# Editing an antibody Fv against biotin carboxyl carrier protein

The starting design is an antibody Fv set against the loops and strands of its target, the biotin carboxyl carrier protein of acetyl-CoA carboxylase from Rhodobacterales.

Target: MAAPAPAAGSATEDPASHPGAVTSPMVGTVYMQAEPGAPAFVSVGTQVSEGDTLLIIEAMKTMNHIPAPRGGTVKRILIEDGAAVEYGAPLMIIE

Starting design: VH: QVQLQQSGPRLVRPSQTLSLTCAISGDSVSSPRTLWSWIRQSPSRGLEWLGRTIYRGRWNDDYAVSVKSRITVNPDTSRNQFTLQLNSVTPEDTALYYCARVAKDEDDLSKLDYYWGQGTLVTVSS VL: QSALTQPASVSGSPGQSITISCTGTSSDVRYYNYVSWYQQHPDKAPKVLLYEATKRQSGVSSRFSGSKSGNTASLTISGLQAEDQADYHCSSYADITHLVFGGGTKLTVL

All structures and binding outcomes here are computed, not measured. Numbering is sequential along each chain. Binder residues carry VH or VL, and all others are the target's.

The Fv cradles a target loop: VH R52 forms a salt bridge with E35, VH V102, VH K104 and VH L112 surround P36, and VL tyrosines cover G37 to P39. Nearby, VH R33 pairs with E58 and VH K104 with D81. Each mutant is made from the best design so far, called the template.

1. True or false: compared with the template, VH R33I changes predicted binding very little? True. Arginine's hydrogen bond to Y31 and salt bridge with E58 give way to isoleucine packing against Y31. The nonpolar contact may offset the lost polar ones. The template keeps arginine.

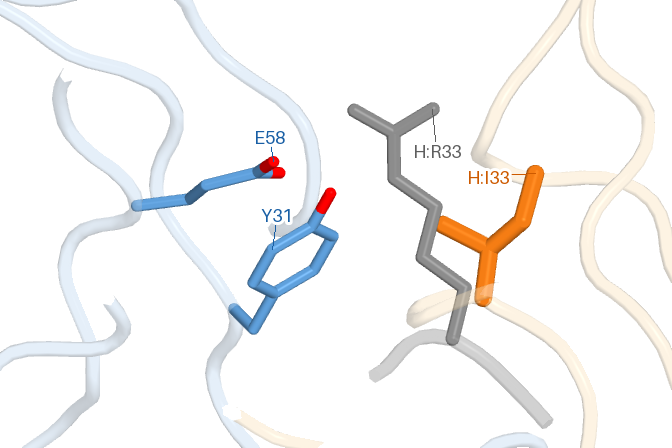
VH R33I beside target Y31 and E58, with the old side chain gray, the new one orange and target residues blue. Throughout, dashed lines are the polar contacts of just the one model drawn; the description keeps to bonds found in a majority of the models.

2. Does the VH L35A/VH R56M/VL T97S mutant show enhanced predicted affinity over the template? Yes, enhanced. VH M56 gives up arginine's hydrogen bond to the A34 backbone but lies against M63 as well as I56, a hydrophobic patch that plausibly suits methionine. VH A35 largely withdraws from E35, and VL position 97 remains peripheral. No edit can be credited alone, and all three carry forward.

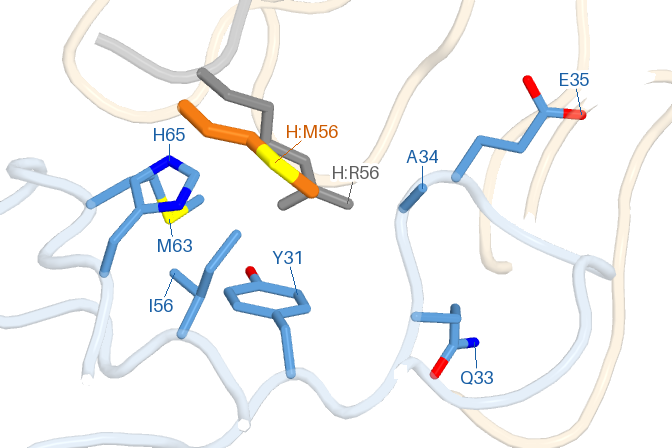
VH R56M with target A34, I56 and M63.

3. What verdict describes the predicted binding consequence of VH V102G/VL Y34L/VL E52Q? Decline, and a large one. The mutant cannot be placed reliably, so its contacts are unknown. In the template, VH V102 rests on P36 and VL Y34 on A38 and P39, while VL E52 grazes G37. Removing the valine side chain and the aromatic ring may undermine the cradle.

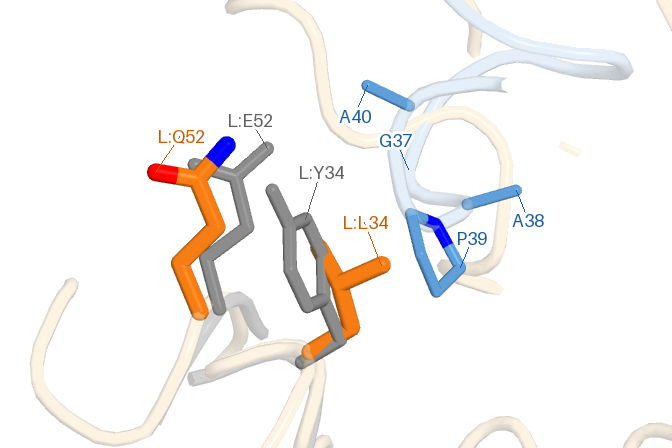
VL Y34L/VL E52Q laid onto the template's pose, near target G37 to A40.

4. I'm curious: is VH L112F predicted to hold the target more firmly than the template does? No, less firmly. Phenylalanine meets P36 as leucine does, but VH K104 loses its packing there. The larger ring may crowd its neighbor.

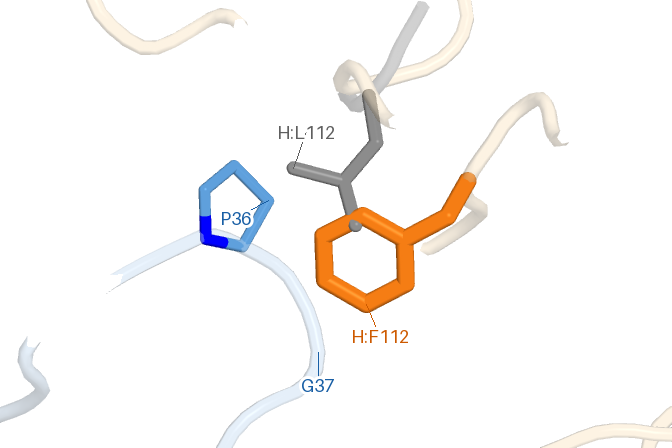
VH L112F beside target P36 and G37.

5. True or false: VH N60Q makes little difference to the template's modelled binding? False; binding improves. Both amides only brush H65, but VH R58 now packs against that histidine, the VH M56 backbone hydrogen-bonds to it, and VH K104 regains contact with Y31. The benefit seems indirect, perhaps from a resettled CDR-H2. This mutant becomes the template.

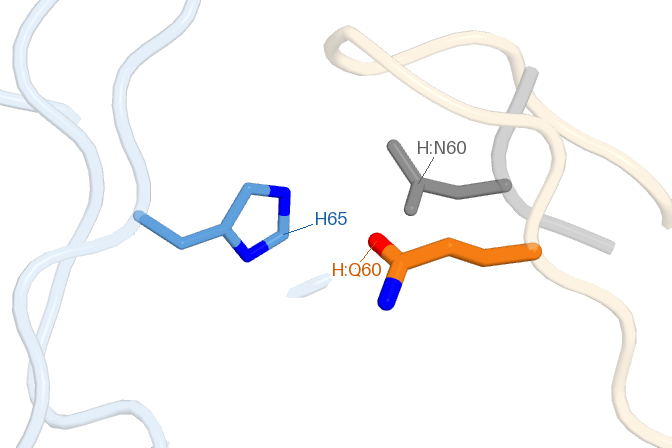
VH N60Q beside target H65.

6. Does VL I96K enhance computed affinity over the template? No, it diminishes it. Where isoleucine skims the surface, lysine packs against A40 and F41 and hydrogen-bonds to the F41 backbone. However, the recently gained VH contacts with H65 and Y31 disappear, which may outweigh the local gain in this setting.

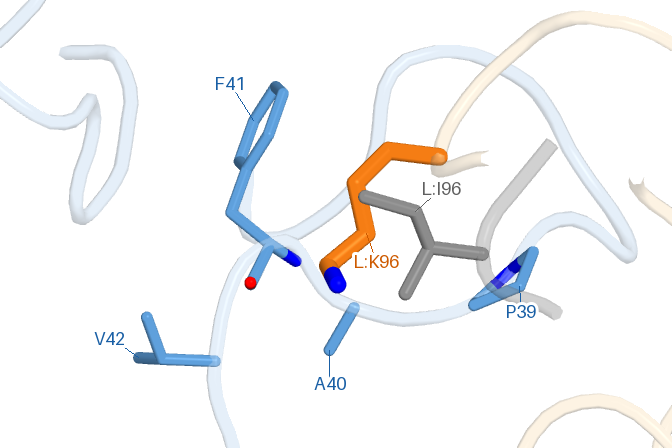
VL I96K near target P39 to V42.

7. What is the expected effect of VH R58S on binding? Decline. Arginine lies against H65, whereas serine finds no lasting contact, and the VH M56 backbone loses its hydrogen bond to H65 too. In this template, the long side chain appears to steady CDR-H2.

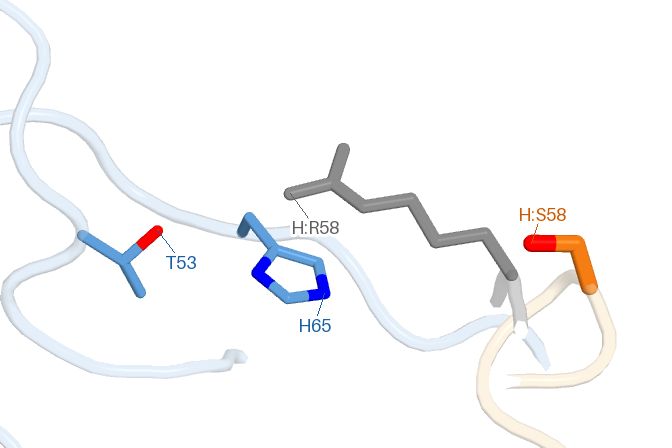
VH R58S with target T53 and H65.

8. Would you expect VH P32R to leave the target bound more firmly than the template does? No, less firmly, by prediction. Proline hardly reaches M63, while arginine packs against K61 and M63 and hydrogen-bonds to the K61 backbone. Yet VH M56 and VH R58 let go of H65, so the new grip may cost more than it adds.

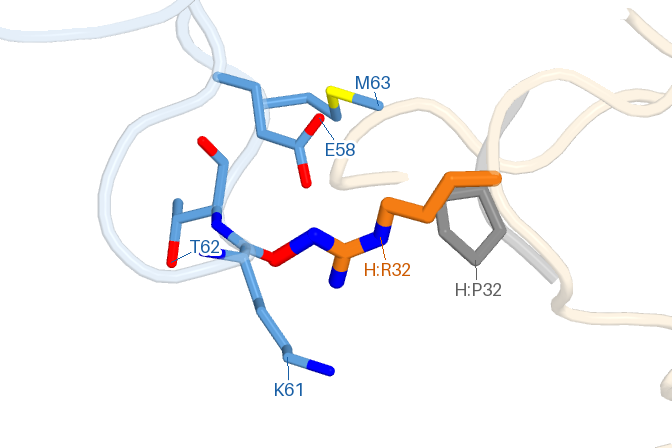
VH P32R near target E58, K61 and M63.

9. True or false: VH A35L/VH M56R/VH G57M leaves predicted binding close to the template's? False; it deteriorates sharply, and no dependable bound arrangement emerges. Two edits restore starting residues, removing the methionine that covers Y31, I56 and M63. The third puts bulk at VH G57, which lies just within reach of M63. The loop may need glycine's small size or flexibility, though that edit is not isolated.

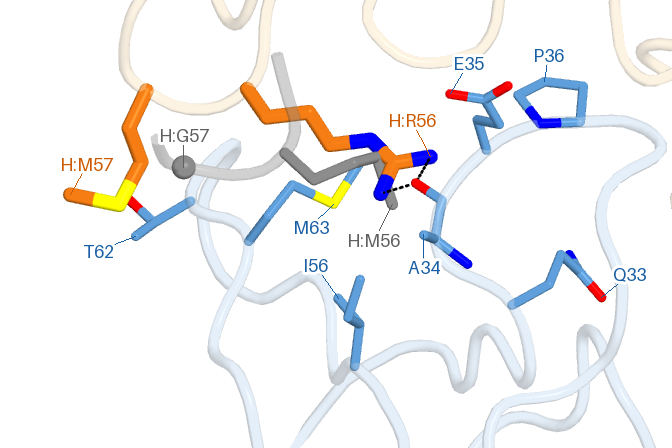
VH M56R/VH G57M with target A34, I56 and M63.

10. Does the VH Y114F mutant show higher modelled affinity than the template? No, comparable. Neither ring makes sustained contact with the target, which probably explains why the hydroxyl matters little. The edit is not kept.

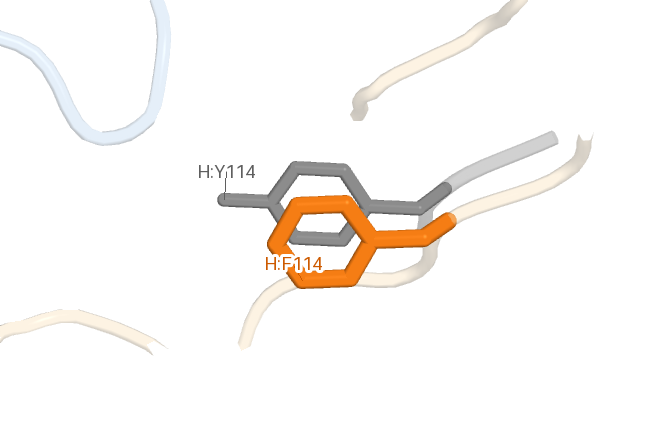
VH Y114F, with no target residue close enough to draw.

11. Which word sums up the predicted effect of VH V102L/VH A103V/VL Y31R on binding? Decline. VH L102 still rests on P36 and VH position 103 stays marginal, but VL R31 abandons tyrosine's packing against P39, and VH K104 leaves target Y31. New contacts with E35 and M63 apparently do not compensate. Losing a ring against proline is a plausible cause, though the edits cannot be separated.

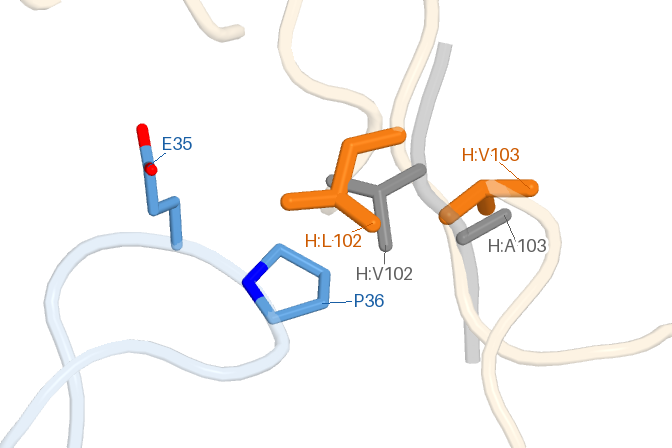
VH V102L/VH A103V beside target E35 and P36.

12. I wonder, does VH I54A/VL Y31D/VL Y93M hold the target more firmly than the template? No, far less firmly in the prediction, which yields no trustworthy placement. The edits remove isoleucine's packing against E35, the rings over P39, and the VL Y93 hydrogen bond to E35. Together they probably strip too much support from the target loop.

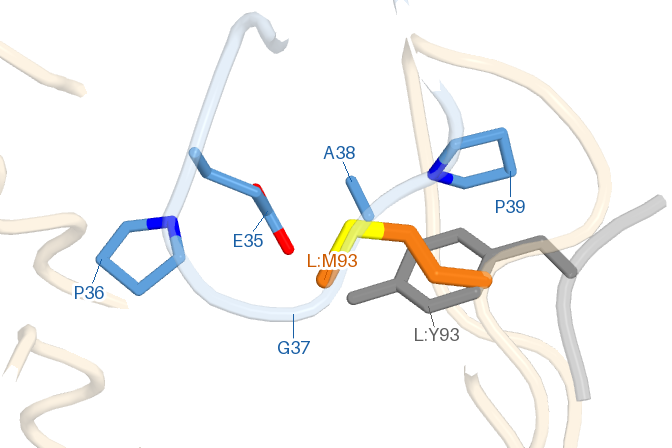
VL Y93M laid onto the template's pose, beside target E35 to P39.

13. True or false: VH P32R/VH R58S/VL I96K hardly changes the template's computed binding? False; binding improves, although each edit alone weakens it. VH R32 now takes over the E58 salt bridge from VH R33, which gains a hydrogen bond to the V30 backbone. CDR-H2 releases H65, with VH S58 only grazing K61 and M63, while the VH G57 backbone bonds to E58 and VH M56 reaches A34. VL K96 again grips A40 and F41. Each single edit sacrifices the H65 contacts, but together they seem to support an alternative arrangement. All three enter the template.

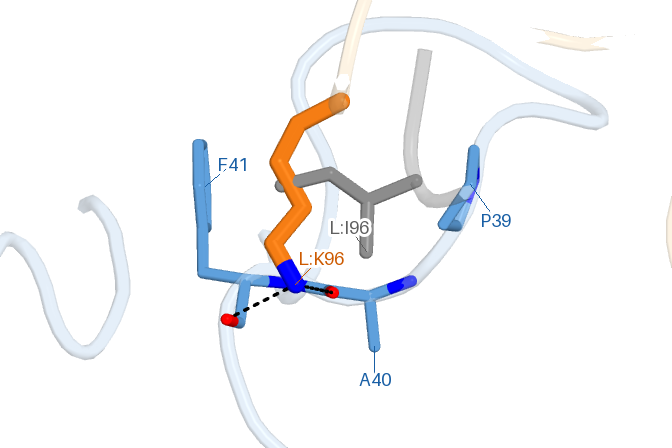
VL I96K beside target P39, A40 and F41.

14. Does VH G57M/VH V102T/VL K96I raise predicted affinity above the template's? No, it is greatly diminished, and the mutant's position on the target is uncertain. The edits remove the lysine holding A40 and F41, put a polar group in the side chain facing P36, and enlarge the glycine whose backbone binds E58. Any of these could contribute.

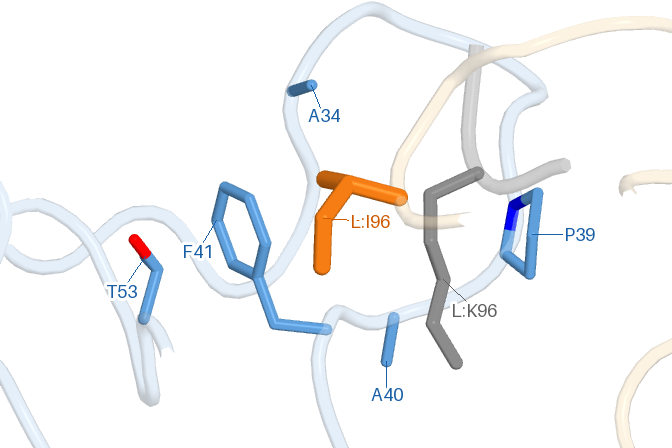
VL K96I with target P39, A40 and F41.

15. What does VH Y55R bring to modelled binding? Decline. Tyrosine makes only glancing contact with Y31, while arginine brings a positive charge close to K61. Repulsion may shift the interface, since VH G57 loses its bond to E58, VH M56 leaves A34 and VH V102 leaves P36.

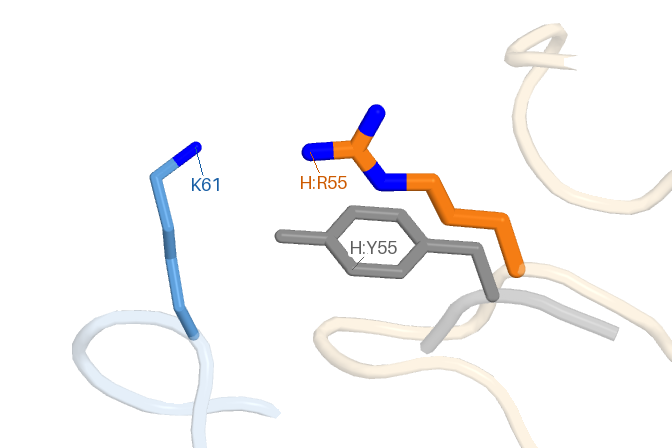
VH Y55R beside target K61.

16. I'd welcome your insight: is VH R52K/VH G57H/VH K104R predicted to bind more firmly than the template? No, far less firmly. VH K52 preserves the E35 salt bridge, and VH H57 keeps the backbone bond to E58 while adding packing. VH R104, however, loses lysine's D81 salt bridge and P36 packing, and contacts with V30 and A34 vanish elsewhere. Keeping the charge apparently does not ensure the fit, though no single edit can be blamed.

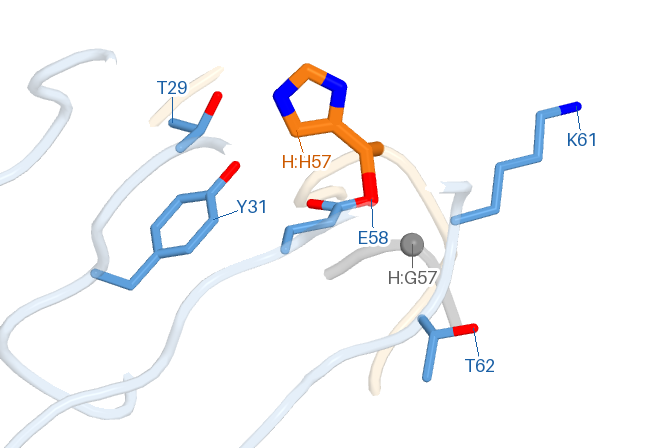
VH G57H near target Y31, E58 and K61.

The best design overall is mutant 13, carrying VH P32R/L35A/R56M/R58S/N60Q and VL I96K/T97S. It is predicted to bind far better than the start, with moderate confidence in the modelled interface.

Final design: VH: QVQLQQSGPRLVRPSQTLSLTCAISGDSVSSRRTAWSWIRQSPSRGLEWLGRTIYMGSWQDDYAVSVKSRITVNPDTSRNQFTLQLNSVTPEDTALYYCARVAKDEDDLSKLDYYWGQGTLVTVSS VL: QSALTQPASVSGSPGQSITISCTGTSSDVRYYNYVSWYQQHPDKAPKVLLYEATKRQSGVSSRFSGSKSGNTASLTISGLQAEDQADYHCSSYADKSHLVFGGGTKLTVL

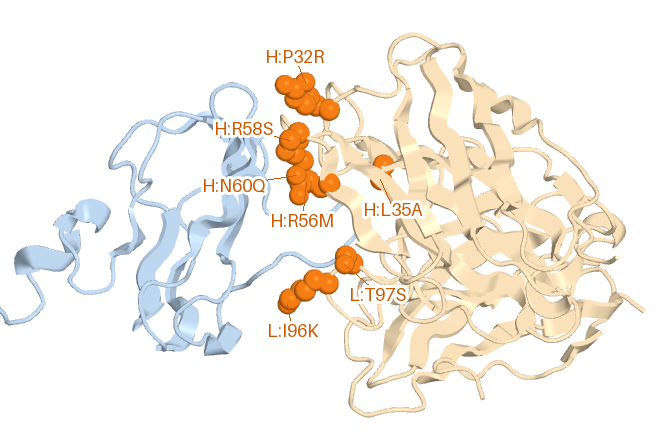
The final complex, with the target pale blue, the binder pale orange and side chains that differ from the start as orange spheres.

What does this target want from a binder? The predictions favor a snug cradle for its E35 to P39 loop: aliphatic VH I54 against E35, VH V102 and VH L112 against P36, and tyrosines at VL positions 31, 34 and 93 around P39. They favor positive side chains facing its acids, pairing VH R52 with E35, VH R32 with E58, and VH R33 and VH K104 with D81. Flexible, nonpolar VH M56 covers the I56 and M63 patch, with VH Q60 alongside. VL K96 extends the interface to F41, but is favored only in the company of VH R32 and VH S58.

The predictions disfavor phenylalanine at VH position 112 and arginine at VH position 55, near K61. On the less certain evidence of combined edits, they also argue against enlarging VH G57, replacing VH V102 or VH K104, and removing the VL tyrosines that line the loop.